A phenylalanine sits in a loop of the target, a CopC domain-containing protein from Pseudomonadota, offering its ring beside a stretch of strands and several charged residues. An 83-residue helical minibinder covers this site. All structures and binding effects described here are inferred by computation, not observed.

Target sequence: MTIIARTIVAAAAIGLGLSSTAFAHAHLKTTVPAAESTVSTSPAELDLGFSEGLDVAFSRAALKGADGKLVETGKAALKAGDGRTLVVPLMAPLQPGYYTVDWQALSTDGHKTTGSYGFTFKP

Starting binder: DPDDDDFSPEDLRQLRKMPAFYERLYEEEMRAAARAESPEERRRAVERILAEAAEEMRRKFGLKDPSLIRRIVAWFRSFFLGQ

Co-folded model of the target and the binder:
């Protein structure tokens, strides 16, 4: 009985050290359109779901076409009731093609992360 | 070192005093960058906007710390120019 409890305690101490993942860094977890997917309908917005809460003033995403030109978007905002989802409205339907989303996030604790993903619109 | 780009708690307090300023700055950069027809034109437009923003932070909002202003400018520059 006591041997199992001692082993669990030792593993828990090591696990606490290993599972101390209270990083304030926002990591991209989900996207709409899904990263590296092909969609048949022009999206009305980009949704970027992160692992941590965001500072909206310093969190953003830029949409670029295959030619590297920036596509103008609306103002990025946090999804109502969800401070971990960045929403970027699109101002007009996309042309068919490949798109890259470059993003930069600041967690509420002040930690910067950056990344990029793509998707294809093919009606 | 990824932590070198972070903002301290004191930095965050200063940043959060000017939320409308950063919103306007982002919109100006986005519009200018989206209108640009070449990488060179985009760079020129973004750098002009950032130079004006740095002066406004110092003069209008009273930010006296040149290091903080440079880090804020770098944040907005890196997003649109990849620097």
């Amino acid at each position: 009985m006591t041997i199992i409890a001692r082993t669990i305690v030792a593993a828990a101490a090591i696990g606490l050290g290993l599972s101390s993942t209270a990083f304030a860094h926002a990591h991209l977890k989900t996207t709409v359109p899904a990263a590296e997917s092909t969609v048949s309908t022009s999206p009305a917005e980009l949704d970027l779901g992160f692992s941590e809460g965001l500072d909206v003033a310093f969190s953003r995403a830029a949409l670029k076409g295959a030619d590297g030109k920036l596509v103008e978007t609306g103002k990025a905002a946090l999804k109502a009731g969800d401070g971990r989802t960045l929403v970027v409205p699109l101002m007009a339907p996309l042309q068919p093609g490949y798109y890259t989303v470059d993003w930069q996030a600041l967690s509420t604790d002040g930690h910067k992360t950056t990344g990029s993903y793509g998707f294809t619109f093919k009606p | 070192d990824p932590d070198d780009d972070d903002f301290s708690p004191e930095d965050l307090r200063q940043l959060r005093k000017m939320p409308a300023f950063y919103e306007r700055l982002y919109e100006e950069e986005m519009r200018a960058a989206a209108r640009a027809e070449s990488p060179e034109e985009r760079r020129r437009a973004v750098e002009r906007i950032l130079a004006e923003a740095a002066e406004e932070m110092r003069r209008k909002f009273g930010l006296k710390d040149p290091s903080l202003i440079r880090r804020i400018v770098a944040w907005f520059r890196s997003f649109f120019l990849g620097q």

At the outset, the binder's Leu15, Tyr22, Ile72, Trp75 and Phe76 gather around that ring, the target's Phe58. The binder's N-terminal loop runs along target residues Gly110 to Lys112. Each mutant is made from the incumbent, the best design so far, and compared with it. All mutations are in the binder.

## Leu15Met

The leucine 15 to methionine mutant is compared with the starting design, and its predicted binding is better. Both side chains reach from helix 1 to the target's Phe58. Methionine is longer and unbranched, so it may settle more easily against the ring. Nearby, the binder's Phe7 leaves Phe58, its Trp75 reaches the target's Thr114, and its Asp3 gains a backbone hydrogen bond to the target's Lys112. Met15 is carried forward.

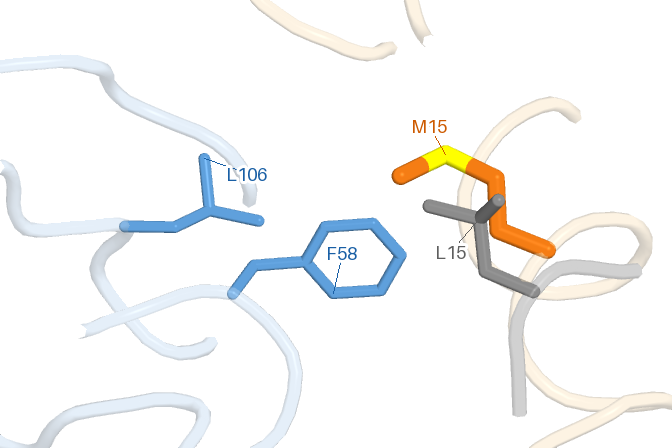
Leucine 15 to methionine beside target Phe58 and Leu106, with the old side chain gray, the new one orange and target residues blue. Dashes in these pictures mark polar contacts in a single prediction; the description keeps to bonds found in a majority of the models.

## Phe7Asn

Should phenylalanine 7 be changed to asparagine, recognition of the target is expected to deteriorate sharply. In the incumbent, this loop residue rests against the target's Leu106 and Lys112 while its backbone pairs with Gly110. Asparagine keeps that pairing and adds a hydrogen bond to the Gly110 backbone, but gives up the packing. The added bond seems a poor trade for a nonpolar ring. Phe7 stays.

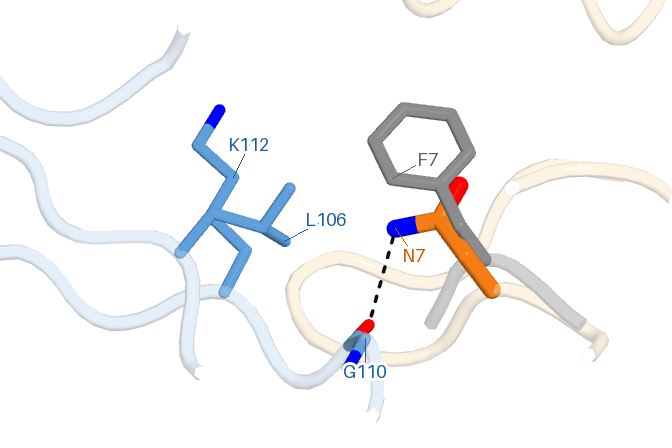
Phenylalanine 7 to asparagine, with target Leu106, Gly110 and Lys112.

## Phe7Tyr

With phenylalanine 7 changed to tyrosine, predicted affinity decreases. Tyrosine preserves the contact with the target's Leu106 and the backbone bond to Gly110, but no longer lies against Lys112. The binder's Asp3 and Asp5 also lose their backbone bonds to that lysine. Accommodating the hydroxyl may nudge the loop out of place, and the mutation is dropped.

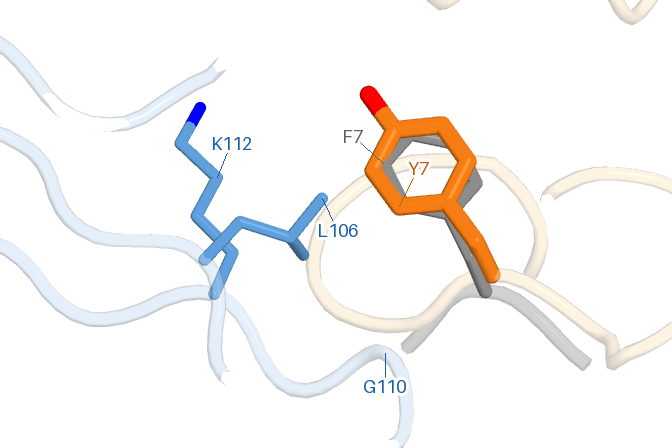
Phenylalanine 7 to tyrosine, with target Leu106, Gly110 and Lys112.

## Phe7Trp

Introducing phenylalanine 7 to tryptophan lowers the computed affinity. The larger ring still touches the target's Leu106, but the Lys112 contact and the backbone pairing with Gly110 both disappear. The neighboring binder residue Asp6 loses its bond to the Lys112 backbone too. Tryptophan is probably too bulky to let the loop lie close, so the incumbent stands.

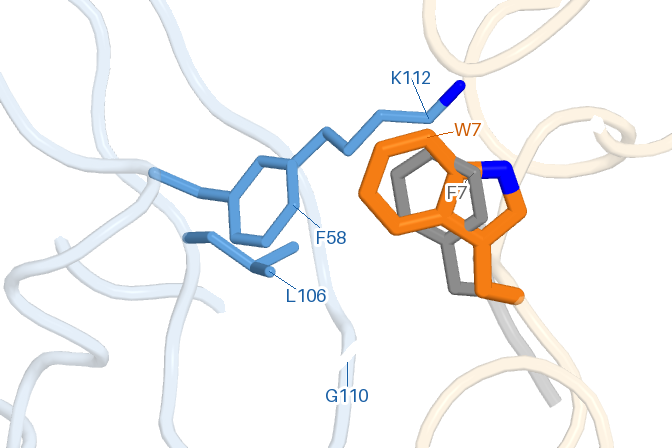
Phenylalanine 7 to tryptophan, with target Phe58, Leu106, Gly110 and Lys112.

## Asp3Ile and Phe79Tyr

If aspartate 3 is changed to isoleucine and phenylalanine 79 to tyrosine, modelled binding is much poorer. Ile3 touches the target's His25, but lacks the backbone bond that Asp3 makes to Lys112. On helix 4, Tyr79 remains over target residues Arg60 to Ala62. It forms hydrogen bonds with Ala61 and Gln104 while losing the phenylalanine's packing against Trp103 and Gln104. A disturbed loop or a hydroxyl on a largely nonpolar patch could be responsible, and the paired mutations cannot separate the two. Neither is kept.

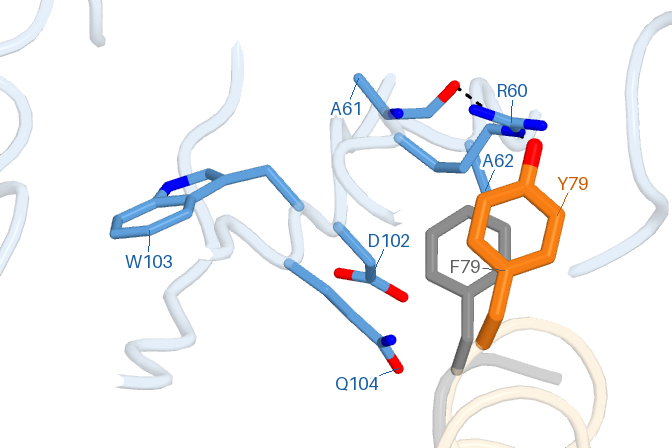
Phenylalanine 79 to tyrosine, with target Arg60 to Ala62 and Asp102 to Gln104.

## Arg16Glu

Against the target, the arginine 16 to glutamate form is predicted to perform worse than the incumbent. Arg16, on helix 1, makes a salt bridge with the target's Asp55 and a hydrogen bond to the Thr108 backbone. Glutamate holds no lasting contact with the target. It cannot donate those bonds, and its negative charge is ill suited to a neighboring aspartate. Arg16 remains.

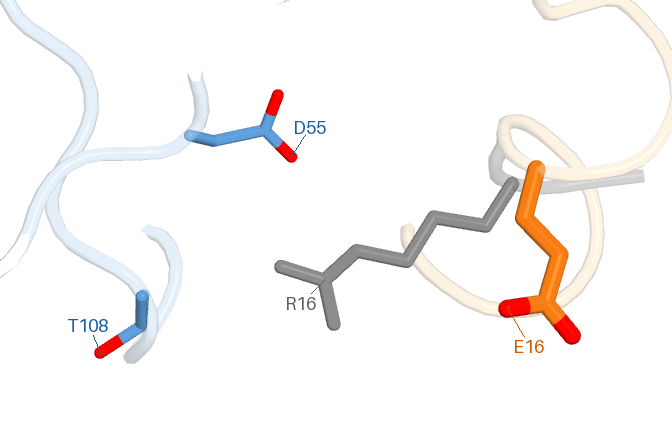
Arginine 16 to glutamate, with target Asp55 and Thr108.

## Arg16Tyr

The arginine 16 to tyrosine mutant is set against the incumbent, and its computed binding is worse. Tyrosine leans on the target's Asp55 and hydrogen-bonds to it, but supplies neither the salt bridge nor the bond to Thr108. Since a neutral replacement also falls short, avoiding repulsion appears insufficient. Arginine's positive charge and its ability to reach both partners probably matter, and it is retained.

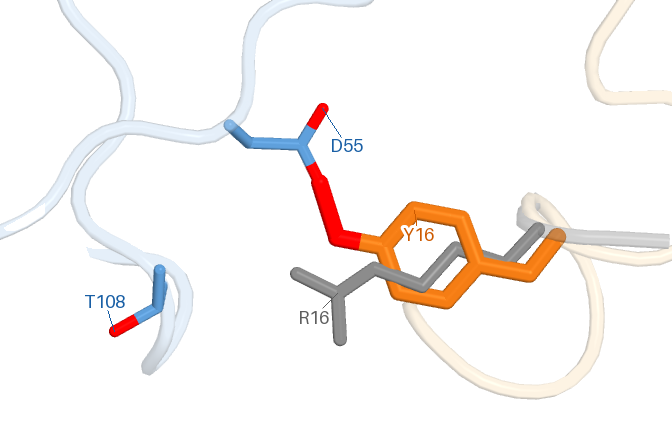
Arginine 16 to tyrosine, with target Asp55 and Thr108.

## Leu12Tyr and Glu27Pro

Should leucine 12 become tyrosine and glutamate 27 become proline, predicted recognition deteriorates greatly. The mutant cannot be placed on the target with confidence, so its contacts are unknown. In the incumbent, Leu12 sits against the target's Asp109 and Gly110, while Glu27 only grazes Lys75. Tyrosine might crowd that target loop, and proline, which lacks a backbone NH, might disrupt helix 2. Either could explain the loss, and both are discarded.

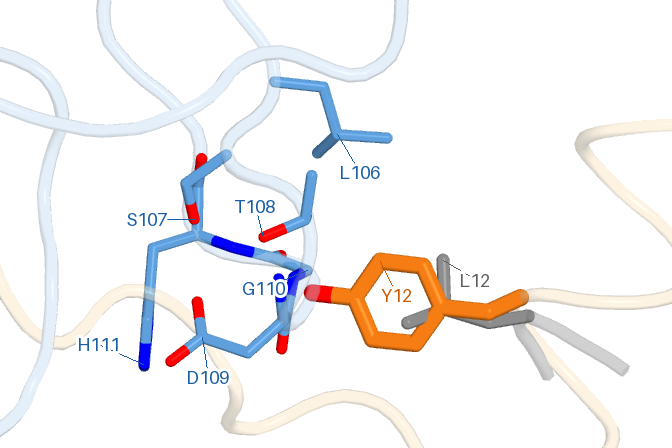
Leucine 12 to tyrosine near target Leu106 to His111, with the mutant laid onto the earlier design's pose.

## Phe7Ala

With phenylalanine 7 cut back to alanine, affinity is expected to fall steeply. The backbone bond to the target's Gly110 survives, but the methyl group reaches neither Leu106 nor Lys112. As with asparagine, backbone pairing without side-chain packing looks inadequate. Tyrosine and tryptophan, which still touch Leu106, cost less. The incumbent is unchanged.

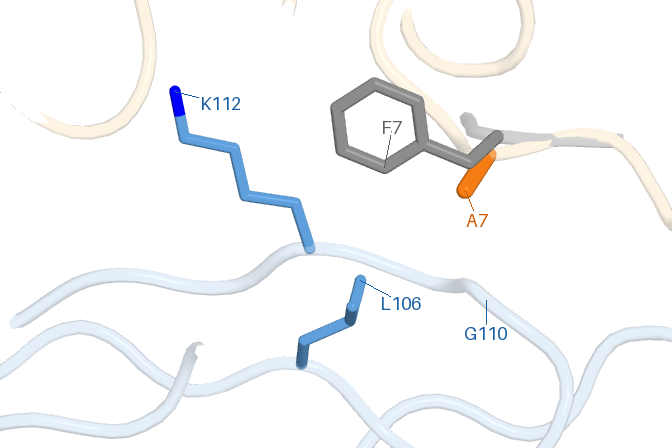
Phenylalanine 7 to alanine, with target Leu106, Gly110 and Lys112.

## Met15Ala

Introducing methionine 15 to alanine decreases the modelled affinity. Alanine still touches the target's Phe58, though it has far less surface to offer. The binder's Phe7 exchanges its Lys112 contact for Phe58, and Asp3 and Asp5 lose their backbone bonds to Lys112. This suggests that a long side chain at 15 both covers the ring and helps position the binder's loop. Met15 stays.

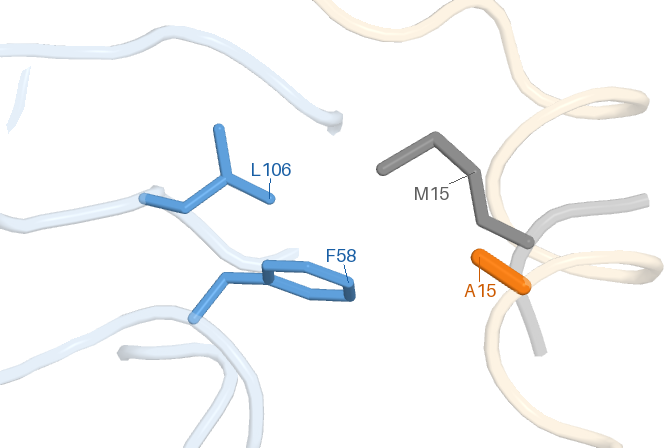
Methionine 15 to alanine, with target Phe58 and Leu106.

## Phe7His

If phenylalanine 7 is changed to histidine, binding is predicted to be far poorer. His7 keeps no consistent hold on the target, losing Leu106, Lys112 and the Gly110 backbone pairing. Adjacent binder residues shed contacts as well. Histidine is aromatic but smaller and more polar, so the position seems to need hydrophobic surface more than a ring as such. Phe7 is kept.

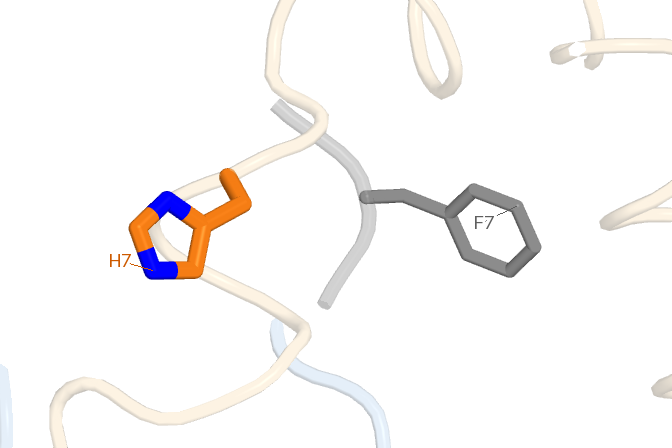
Phenylalanine 7 to histidine, with the old binder laid onto the new pose and no target residue close enough to draw.

## Glu27Asp

Against the target, the glutamate 27 to aspartate form performs on a par with the incumbent in the prediction. Either acid just brushes the target's Lys75 from helix 2. Shortening a peripheral side chain while preserving its charge apparently matters little. The incumbent keeps Glu27.

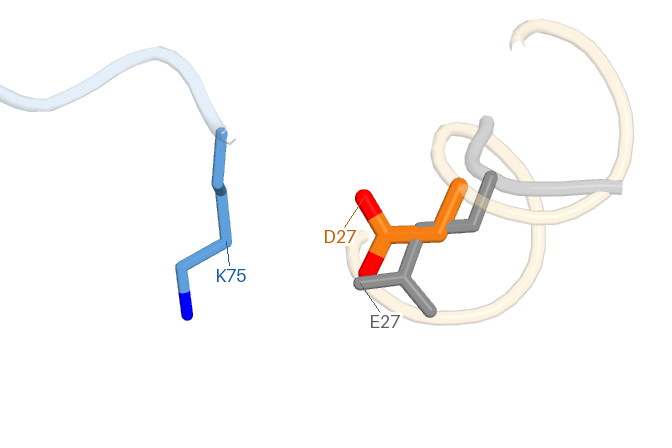
Glutamate 27 to aspartate, with target Lys75.

## Phe80Tyr

The phenylalanine 80 to tyrosine mutant is compared with the incumbent, and its binding is computed to be better. Both rings lie against the target's Leu70, and the hydroxyl finds no target partner. Elsewhere, the binder's Tyr26 gains packing on the target's Lys75 and a bond to the Ala76 backbone, while its Phe79 reaches Asp102. A small repositioning may be responsible, but the contacts of residue 80 itself do not explain the gain. Tyr80 joins Met15 in the incumbent.

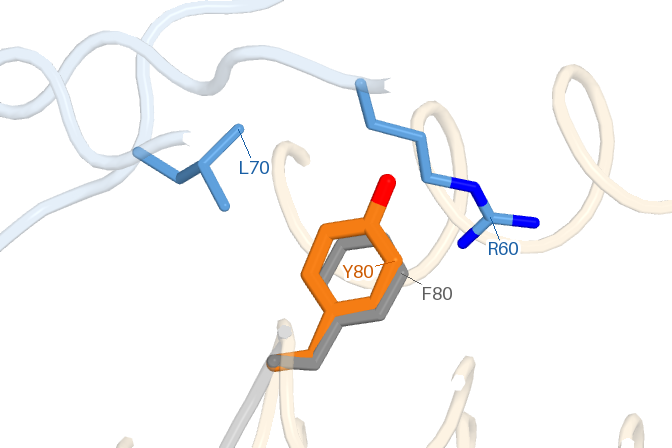
Phenylalanine 80 to tyrosine, with target Arg60 and Leu70.

## Asp6Pro

Should aspartate 6 be changed to proline, recognition is expected to continue about as before. Asp6 touches the target's Gly110 and His111 and hydrogen-bonds to His111 and the Lys112 backbone. Proline instead rests on Lys112. The binder's Asp3, Asp5 and Phe7 lose backbone bonds, but Asp4 now pairs with the target's Lys112 and Asp5 bonds to His111. The loop seems to find an alternative arrangement of similar worth. Asp6 is retained.

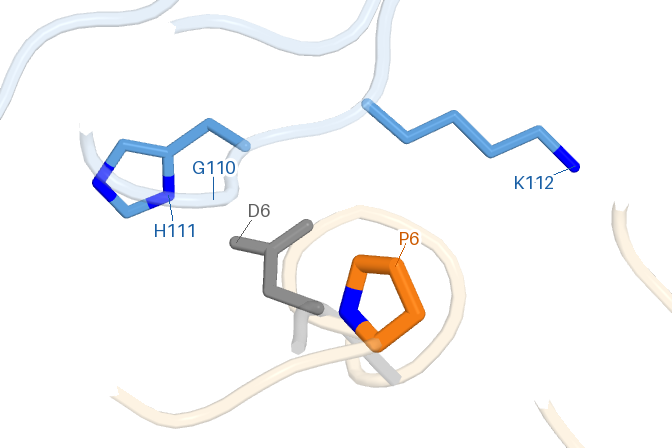
Aspartate 6 to proline, with target Gly110, His111 and Lys112.

## Tyr26Gln and Glu27Asp

With tyrosine 26 changed to glutamine and glutamate 27 to aspartate, predicted affinity increases. Gln26 keeps the tyrosine's contact with the target's Arg60 but leaves Lys75 and Ala76. It instead hydrogen-bonds to the backbone of Val56, Ala57 and Ser59, in the loop carrying Phe58. An amide can both donate and accept, which suits exposed backbone. Asp27 loses the contact with Lys75 that Glu27 makes in this incumbent, while the binder's Phe76 gains a backbone bond to Arg60.

Asp27 alone made little difference in an earlier background, so Gln26 is the likelier contributor, although it is never tested alone. Both mutations are carried forward.

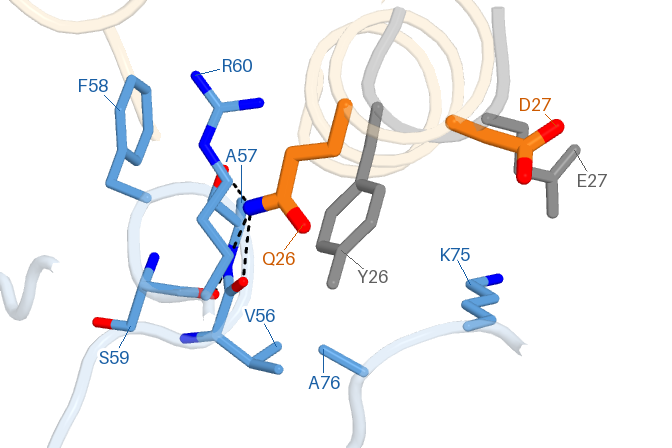
Tyrosine 26 to glutamine and glutamate 27 to aspartate, with target Val56 to Arg60, Lys75 and Ala76.

## Phe79Ile

Introducing phenylalanine 79 to isoleucine leaves the computed affinity essentially unchanged. Isoleucine loses the target's Ala61 but still covers Arg60, Ala62 and Asp102 to Gln104. The binder's Gln26 loses its bond to Ser59, while its Ala34 and Ala36 gain backbone bonds to the target's Lys69. A branched hydrophobic side chain seems able to serve here in place of a ring. With no advantage shown, Phe79 stays.

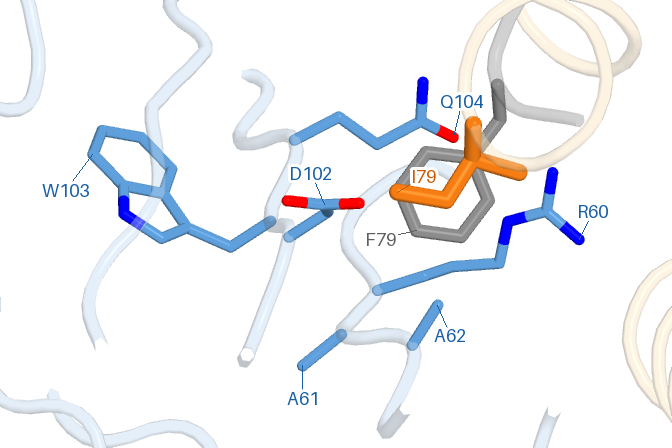
Phenylalanine 79 to isoleucine, with target Arg60 to Ala62 and Asp102 to Gln104.

## The resulting design

The best design overall carries Met15, Gln26, Asp27 and Tyr80. Its interface is modelled with confidence, and it is predicted to bind far better than the starting design.

Final binder: DPDDDDFSPEDLRQMRKMPAFYERLQDEEMRAAARAESPEERRRAVERILAEAAEEMRRKFGLKDPSLIRRIVAWFRSFYLGQ

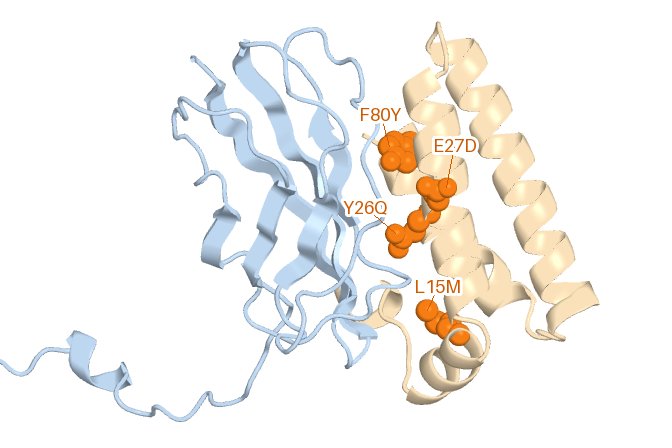
The whole final complex, with the target pale blue, the binder pale orange and side chains that differ from the start as orange spheres.

## What the target wants

The predictions favor a nonpolar enclosure around the target's Phe58, formed by the binder's Met15, Tyr22, Trp75 and Phe76. Of these, only position 15 is varied, and methionine outperforms leucine and alanine. Binder position 7 favors phenylalanine against the target's Leu106 and Lys112, while position 79 accepts phenylalanine or isoleucine across the strands. At 80, beside the target's Leu70, tyrosine is preferred.

For polar contacts, the predictions favor arginine at binder position 16, linking the target's Asp55 and Thr108, and probably glutamine at 26, facing the backbone around Phe58. Position 6 tolerates proline, and 27 takes either acid.

They argue against small, polar or enlarged side chains at 7, shortening 15, and giving up the positive charge at 16. The pairs Ile3 with Tyr79 and Tyr12 with Pro27 are also disfavored, though the responsible member of each remains unknown.